# Reshaping a nanobody against a Clostridium DUF1540 protein

Our target is a DUF1540 domain-containing protein from Clostridium: MALGLMNVEKQNVQVSLANNNMTGLMCSVTSCAFNKENKCCNNSICVGGKLASQSSNTYCSSFQEAKFLVSLNENGKNSVYIECEAENCIHNKDGECSAENIIISSENINEYNDTMCGSFEVSIIK

Our starting binder is this nanobody, numbered sequentially along its chain: QVQLVETGGGLVQPGGSLRLSCTASGFIFNFFFMNWVRQAPGKGLEWLSRISAYSHKIKYADSVKGRFTISRDNAKNTLYLQMNSLQPDDTAVYFCARSDFYGDDNVEYFDSWGQGTQVTVSS

Folding the sequences together gives this model.
Amino acid sequence: MALGLMNVEKQNVQVSLANNNMTGLMCSVTSCAFNKENKCCNNSICVGGKLASQSSNTYCSSFQEAKFLVSLNENGKNSVYIECEAENCIHNKDGECSAENIIISSENINEYNDTMCGSFEVSIIK
Amino acid sequence: QVQLVETGGGLVQPGGSLRLSCTASGFIFNFFFMNWVRQAPGKGLEWLSRISAYSHKIKYADSVKGRFTISRDNAKNTLYLQMNSLQPDDTAVYFCARSDFYGDDNVEYFDSWGQGTQVTVSS
């Protein structure tokens, strides 16, 4: 009785917060353990760079080097929830990315672990 | 195997404080939003709070806003709920729950739950 009741109630609980903004993600950082065919296996990532003034000042906080080959049972995701610390980016709405799609790429070809948000845009025109 | 284990419940007097912990294992904690949900005696489940994977988006139910603080330590795979100014109607079993999202409208669903920890607020 109690076990069955808890299972039914827990399965039926939905959060009225269904407005989570998911963003399409293309990630060219193939040195990341979570990169699968230029998609990310994470449900969410974080873009760092609180004081960033350009893309190269940003980075993916979720990056992990692939030299420890961990088998993931997850496929690459078409869209991902993106938390963002880059307060100067026009797409940053209260710590959440509002862009439809973003690109995570490497800035420095000599350091394969470098990451940046290639879709960073500063609102300095106005 | 996904496991969520709540600790820190107990008996407390009105106006008191408790800190709940939820230790996660069997999955990559940084991938997921985490939640606190409670069930008072004879009542249904009440969602309390949600924290995003990297803590930049935090939401609270109106019933606990200002009194409860959700946090997480991704290095320790642990979710926390600091509960202050507790009152008798906060008496409940408190659960941590992991969010997942379905692709249609990105509807949030709780796919894994802890066993719960009892919090009793009584003189």

Every structure and binding effect here is inferred by computation, not measured.

## R50G and S52L

We begin in the binder's CDR2, where Arg50 lies against target Leu17 and hydrogen-bonds to Asn20, while Ser52 hydrogen-bonds to target Glu83. Swapping them for glycine and leucine is computed to be unfavorable.

No reliable pose emerges for this candidate. Neither replacement can make a side-chain hydrogen bond, which may be the cost, though we cannot divide the blame.

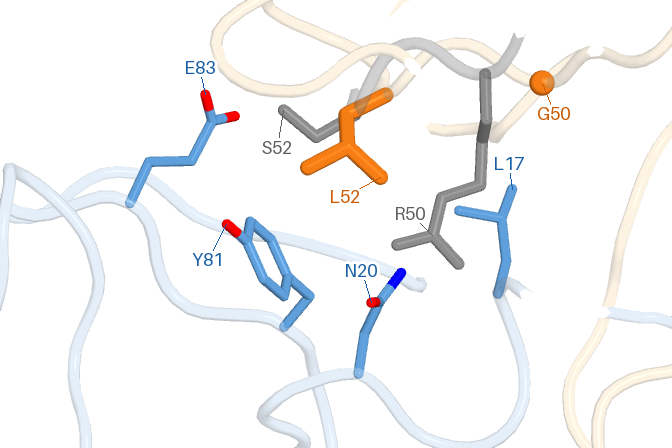
R50G and S52L, with old side chains in gray, new in orange, and target Leu17, Asn20, Tyr81 and Glu83 in blue. Only one of the repeated predictions is pictured each time, with dashes for its possible hydrogen bonds; the text goes by what most predictions agree on, which may be fewer bonds.

## Y54R

Binder Tyr54 rests on target Ile45, Cys46 and Glu83, hydrogen-bonding to Ser62 and, through its backbone, to Glu83. Arginine here is computed to be unfavorable, so we keep the starting design.

The binder cannot be placed with confidence. A flexible, charged chain is plausibly a poor substitute for a flat ring on this partly nonpolar patch.

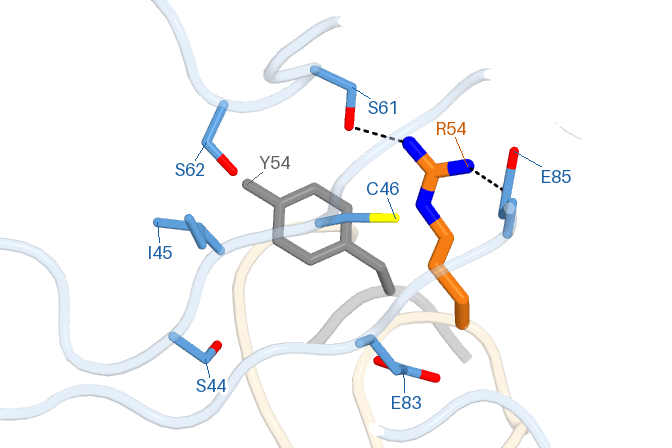
Y54R beside target Ile45, Cys46, Ser62 and Glu83.

## N106M

Over in CDR3, Asn106 leans on target Met22. With methionine in its place, the computed effect is neutral, and the swap is left behind.

Met106 touches that same residue, and binder Lys57 gains a salt bridge to target Glu96. A greasier partner for Met22 apparently adds little here.

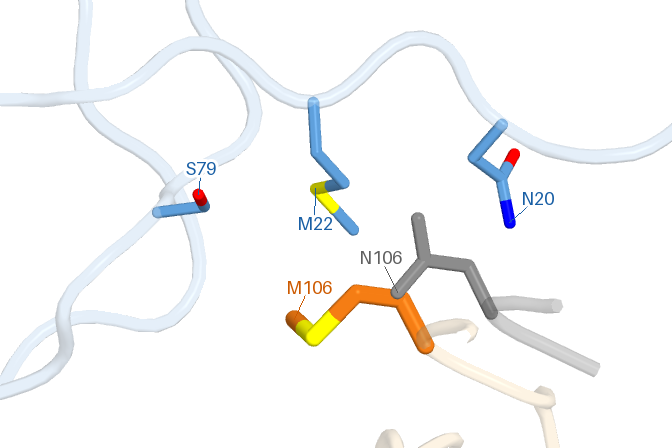
N106M near target Asn20, Met22 and Ser79.

## K59F and Y109I

Binder Lys59 contacts target Leu17, while Tyr109 only grazes target Gln11 and Val13. The candidate with phenylalanine and isoleucine is computed to be about level with the running best, which stays.

Neither newcomer holds a lasting contact, and binder Phe101 leaves target Asn20. The lost contacts probably contribute little in this pose.

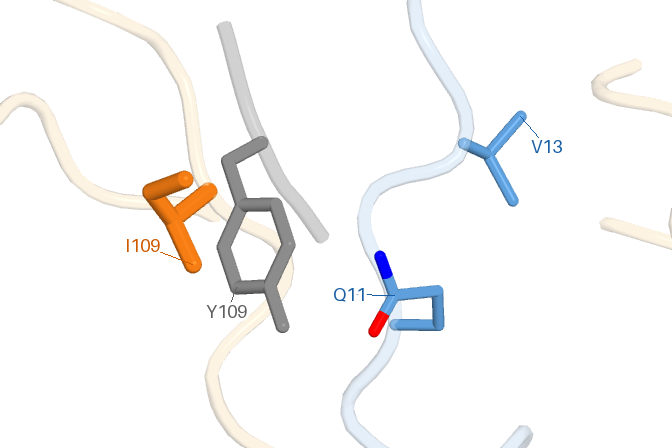
Y109I with target Gln11 and Val13.

## F31N and K57N

In CDR1, Phe31 sits against target Phe34 and Asn42. In CDR2, Lys57 touches target Glu96 and holds Asp94 by a salt bridge and a hydrogen bond to its backbone. Turning both into asparagine is computed to be favorable, and this becomes the running best.

The binder repositions. Its Asn31 touches target Asn42, and Asn57 hydrogen-bonds to target Tyr81 and Glu96. Compact amides may suit these polar neighbors, but we cannot credit either swap alone.

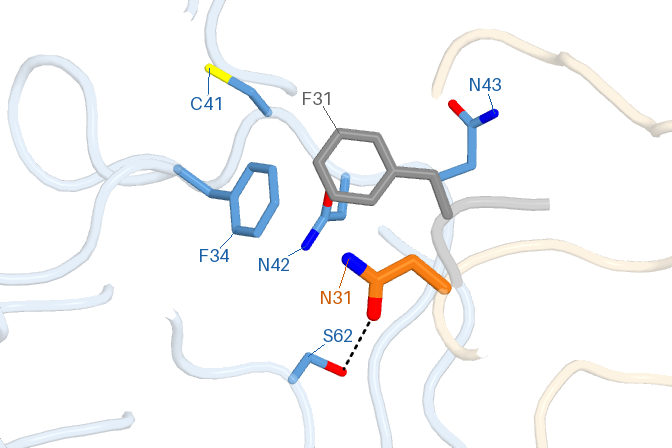
F31N among target Phe34, Asn42 and Asn43.

## G103S

Gly103, in CDR3, has no stable contact with the target. Serine there is computed to be favorable, and we carry it forward.

Ser103 merely brushes target Asn20, but the pose moves again. Binder Phe33 reaches target Asn20, Trp47 reaches target Leu17, and Asn31 trades target Asn42 for Asn43, while binder Asn57 loses its bonds to Tyr81 and Glu96. The benefit may be indirect, since serine restricts a loop more than glycine does.

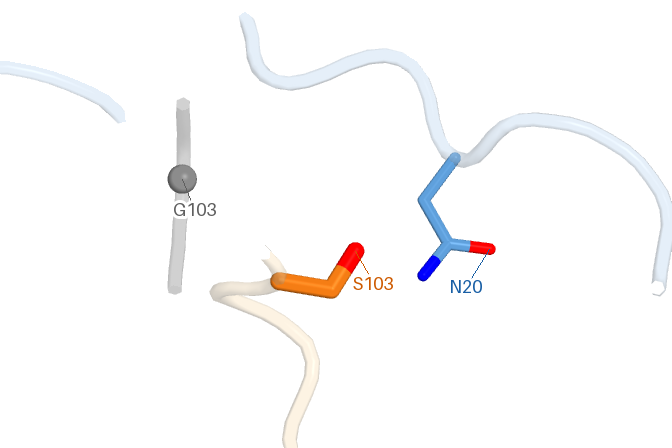
G103S near target Asn20, with the old binder laid onto the new pose.

## H56S

Binder His56 lies against target Glu83, Glu85 and Gly95, with its backbone hydrogen-bonded to Glu83. The swap to serine is computed to be unfavorable.

Ser56 keeps the backbone bond and adds a side-chain bond to Glu83, but no longer reaches Glu85. Binder Asn57 also gains contacts with target Asp94 and Glu96. The contacts do not clearly explain this result: extra hydrogen bonds need not mean better predicted binding.

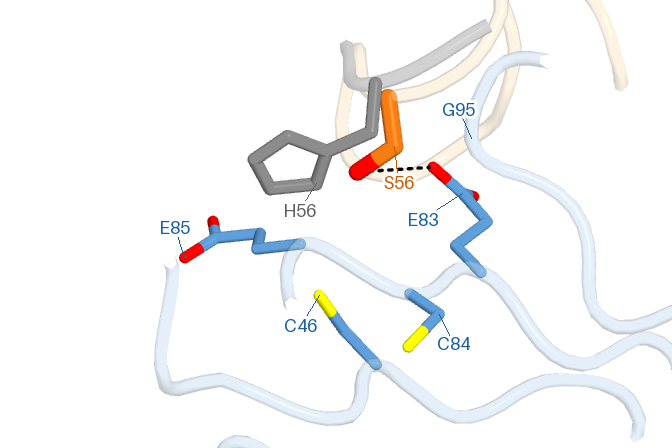
H56S beside target Glu83, Glu85 and Gly95.

## N57K and F101P

In the running best, Asn57 hydrogen-bonds to the backbone of target Asp94, and Phe101 spreads over target Met22, Asn43, Ser44 and Tyr81. We restore lysine at 57 and put proline at 101. Together they are computed to be favorable, and both join the running best.

Lys57 recovers its salt bridge to Asp94. Pro101 retains contact with Met22, Asn43 and Tyr81, and its backbone hydrogen-bonds to target Asn20. Binder Asn31 also gains hydrogen bonds to target Asn42 and Asn43. Charge pairing, a stiffer CDR3, or both could be responsible.

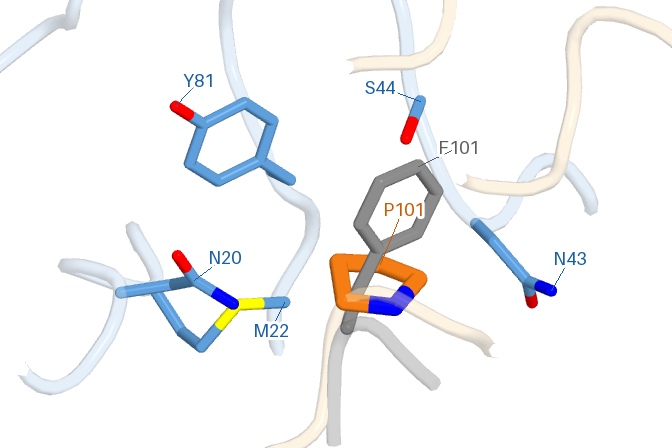
F101P among target Asn20, Met22, Asn43 and Tyr81.

## N31H and S103P

Binder Asn31 now hydrogen-bonds to target Asn42 and Asn43, while Ser103 just skims target Asn19. With histidine and proline respectively, the candidate is computed to be strongly unfavorable.

In a shifted pose, His31 touches target Phe34 instead, and Pro103 meets target Met22, Ser79, Val80 and Tyr81. That new packing seems not to repay the lost hydrogen bonds, although proline might also distort the loop.

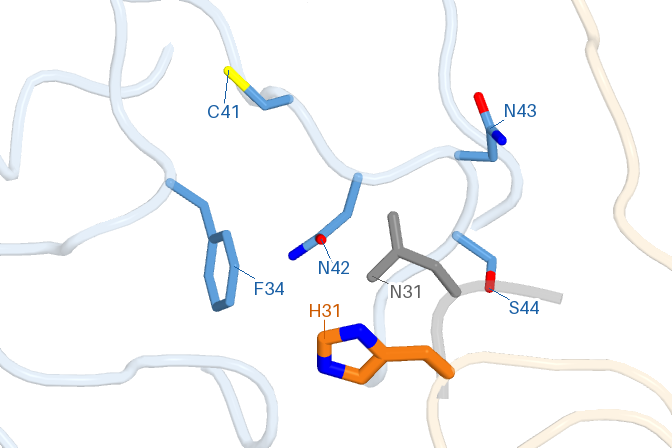
N31H with target Phe34, Asn42 and Asn43.

## I28S and Y102Q

Ile28 of CDR1 hardly reaches target Phe34. Tyr102 of CDR3 rests on target Met22 and Asn43 and hydrogen-bonds to the Ser79 backbone. For serine and glutamine at these positions, the computed outcome is unfavorable.

Ser28 makes no lasting contact, and Gln102 keeps only Met22. Losing the tyrosine's reach and broad ring is a likely cause, though this pair does not isolate it.

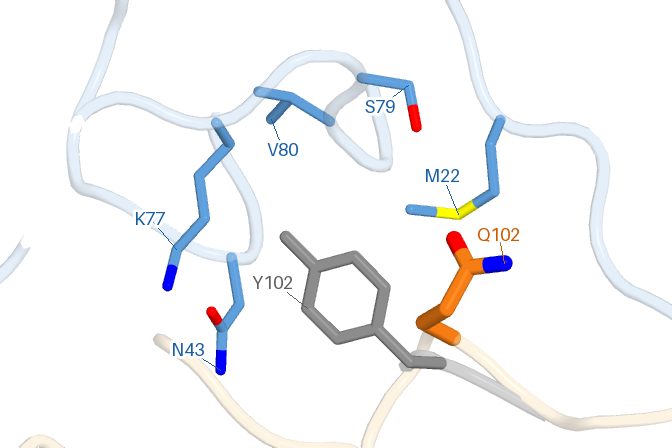
Y102Q near target Met22, Asn43 and Ser79.

## R50Y and E108Y

Binder Arg50 still touches target Leu17 and hydrogen-bonds to Asn20, and Glu108 in CDR3 lies on target Val15. Making both tyrosine is computed to be unfavorable.

Tyr50 keeps Leu17 but loses the Asn20 bond. Tyr108 bonds to Asn20 instead, touches Leu17 and pairs backbone to backbone with Val15. Meanwhile, binder Lys57 moves its salt bridge from target Asp94 to Glu96, and the backbone of binder Asn31 releases target Asn43. Local gains may be outweighed by these disturbances.

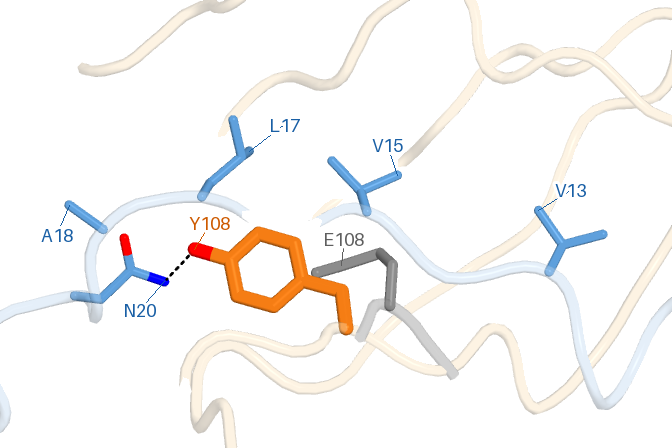
E108Y alongside target Val15, Leu17 and Asn20.

## A53P

Ala53 in CDR2 offers a backbone hydrogen bond to target Glu83. Proline is computed to be neutral here, and the running best stands.

Lacking a backbone NH, Pro53 gives up that bond but settles against target Ser44 and Tyr81. The new packing may roughly compensate.

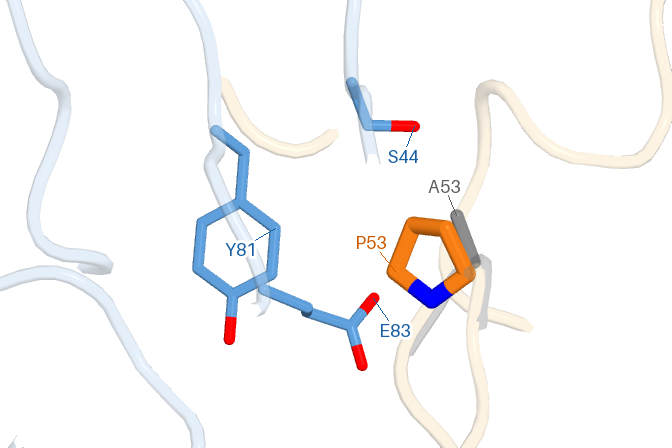
A53P beside target Ser44, Tyr81 and Glu83.

## F32H and Y102L

Binder Phe32 lightly brushes target Asn43, and Tyr102 spans target Met22, Asn43 and the Ser79 backbone. The swaps to histidine and leucine are computed to be unfavorable.

His32 has no stable partner, and Leu102 retains only Asn43. Neither glutamine nor leucine reproduces the tyrosine's contacts, suggesting that its ring and hydroxyl are useful, though each replacement comes with a second swap.

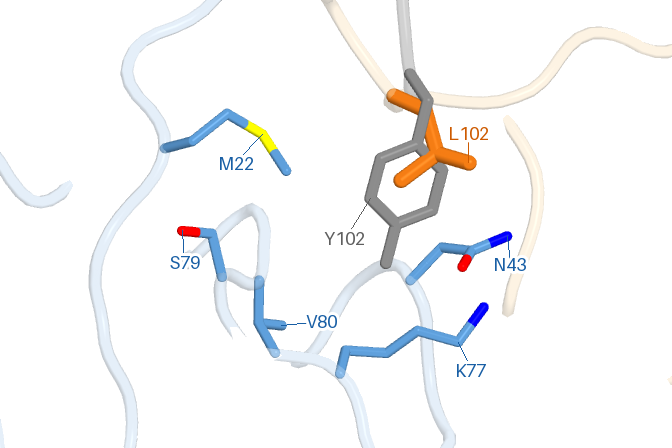
Y102L with target Met22, Asn43 and Ser79.

## H56A and Y109E

Binder His56 hydrogen-bonds to target Glu83 and touches Glu85 and Gly95, while Tyr109 contacts target Gln11. Alanine and glutamate make essentially no computed difference, and neither is kept.

Ala56 preserves the backbone bond to Glu83, and Glu109 only grazes target Asn12. Like serine, alanine loses Glu85, so that loss alone is a weak explanation for the serine result, unless the swap at 109 compensates here.

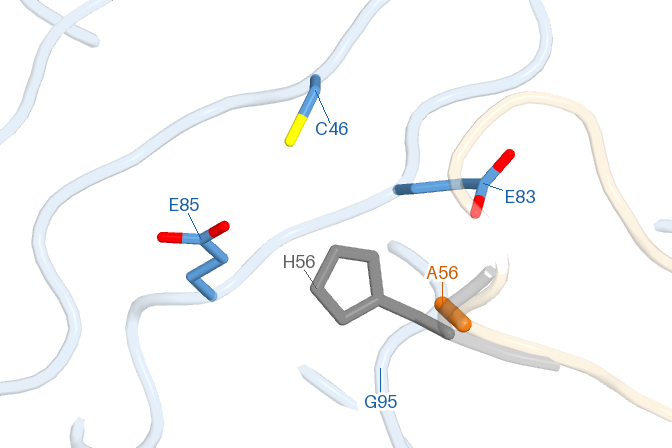
H56A near target Glu83, Glu85 and Gly95.

## Y54Q

Back to binder Tyr54, which now covers target Ser44, Ile45, Cys46 and Glu83 and still hydrogen-bonds to Ser62. Glutamine is computed to be unfavorable by a wide margin.

We have no trustworthy pose to inspect. An amide can hydrogen-bond, but it probably cannot replace the ring's broad packing surface.

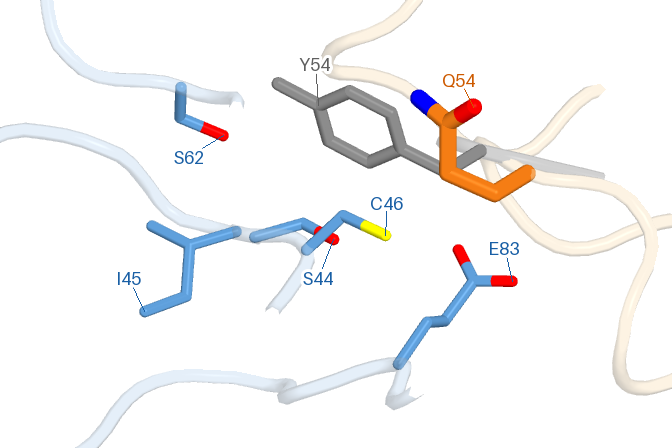
Y54Q among target Ser44, Ile45, Cys46, Ser62 and Glu83.

## Y54R and S55I

Binder Tyr54 occupies that same patch, and both it and Ser55 make backbone hydrogen bonds to target Glu83. A candidate with arginine and isoleucine is computed to be highly unfavorable.

The backbone bonds survive, and Ile55 touches target Glu83 and Gly95. But Arg54 contacts target Cys46 and Ser61, giving up Ile45 and Ser62. The pose shifts, and binder Asn31 loses bonds to target Asn42 and Asn43. As with the other swaps at 54, the missing ring is a likely cause.

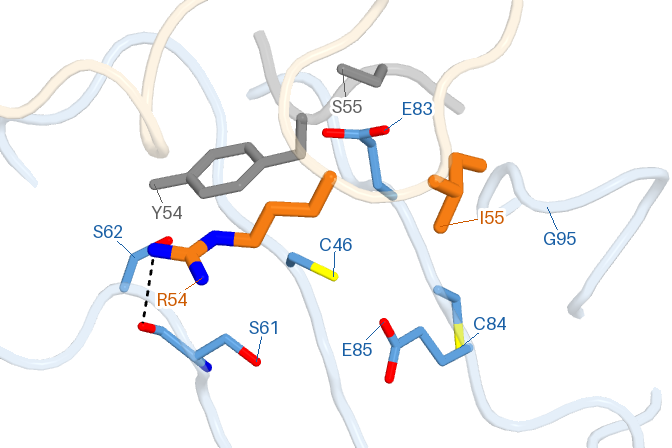
Y54R and S55I with target Cys46, Ser61, Glu83 and Gly95.

## F31N, F101P and G103S together

The overall best is the candidate produced by N57K and F101P. With lysine restored at 57, it differs from the start by F31N, F101P and G103S. It is computed to be far more favorable than the start, and its interface is predicted with confidence.

Its sequence is: QVQLVETGGGLVQPGGSLRLSCTASGFIFNNFFMNWVRQAPGKGLEWLSRISAYSHKIKYADSVKGRFTISRDNAKNTLYLQMNSLQPDDTAVYFCARSDPYSDDNVEYFDSWGQGTQVTVSS

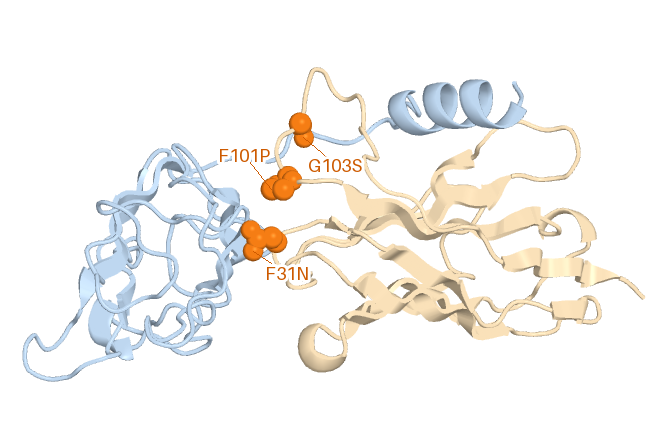
The whole final complex, target in pale blue and binder in pale orange, with the side chains from F31N, F101P and G103S as orange spheres.

So what does this target want? The predictions favor a CDR2 whose backbone, from positions 53 to 56, hydrogen-bonds to target Glu83. Above all, they favor tyrosine at 54, with its ring on target Ile45 and Cys46 and a hydrogen bond to Ser62. They also prefer serine to glycine at 103, perhaps for loop shape.

On the weaker evidence of paired swaps, they favor a small amide at 31 facing target Asn42 and Asn43, arginine at 50 for target Asn20, and lysine at 57 for target Asp94. In CDR3, they favor Pro101 and Tyr102 against target Met22 and Asn43. The binder's hydrophobic framework residues Leu45, Trp47, Phe95 and Trp113 cover the target's stretch from Lys10 to Leu17, though no swap tests them.

Binder positions 53, 59, 106 and 109 appear more tolerant. The predictions argue against replacing either Tyr54 or Tyr102, and against gaining new packing at the expense of the hydrogen-bond network around binder Asn31.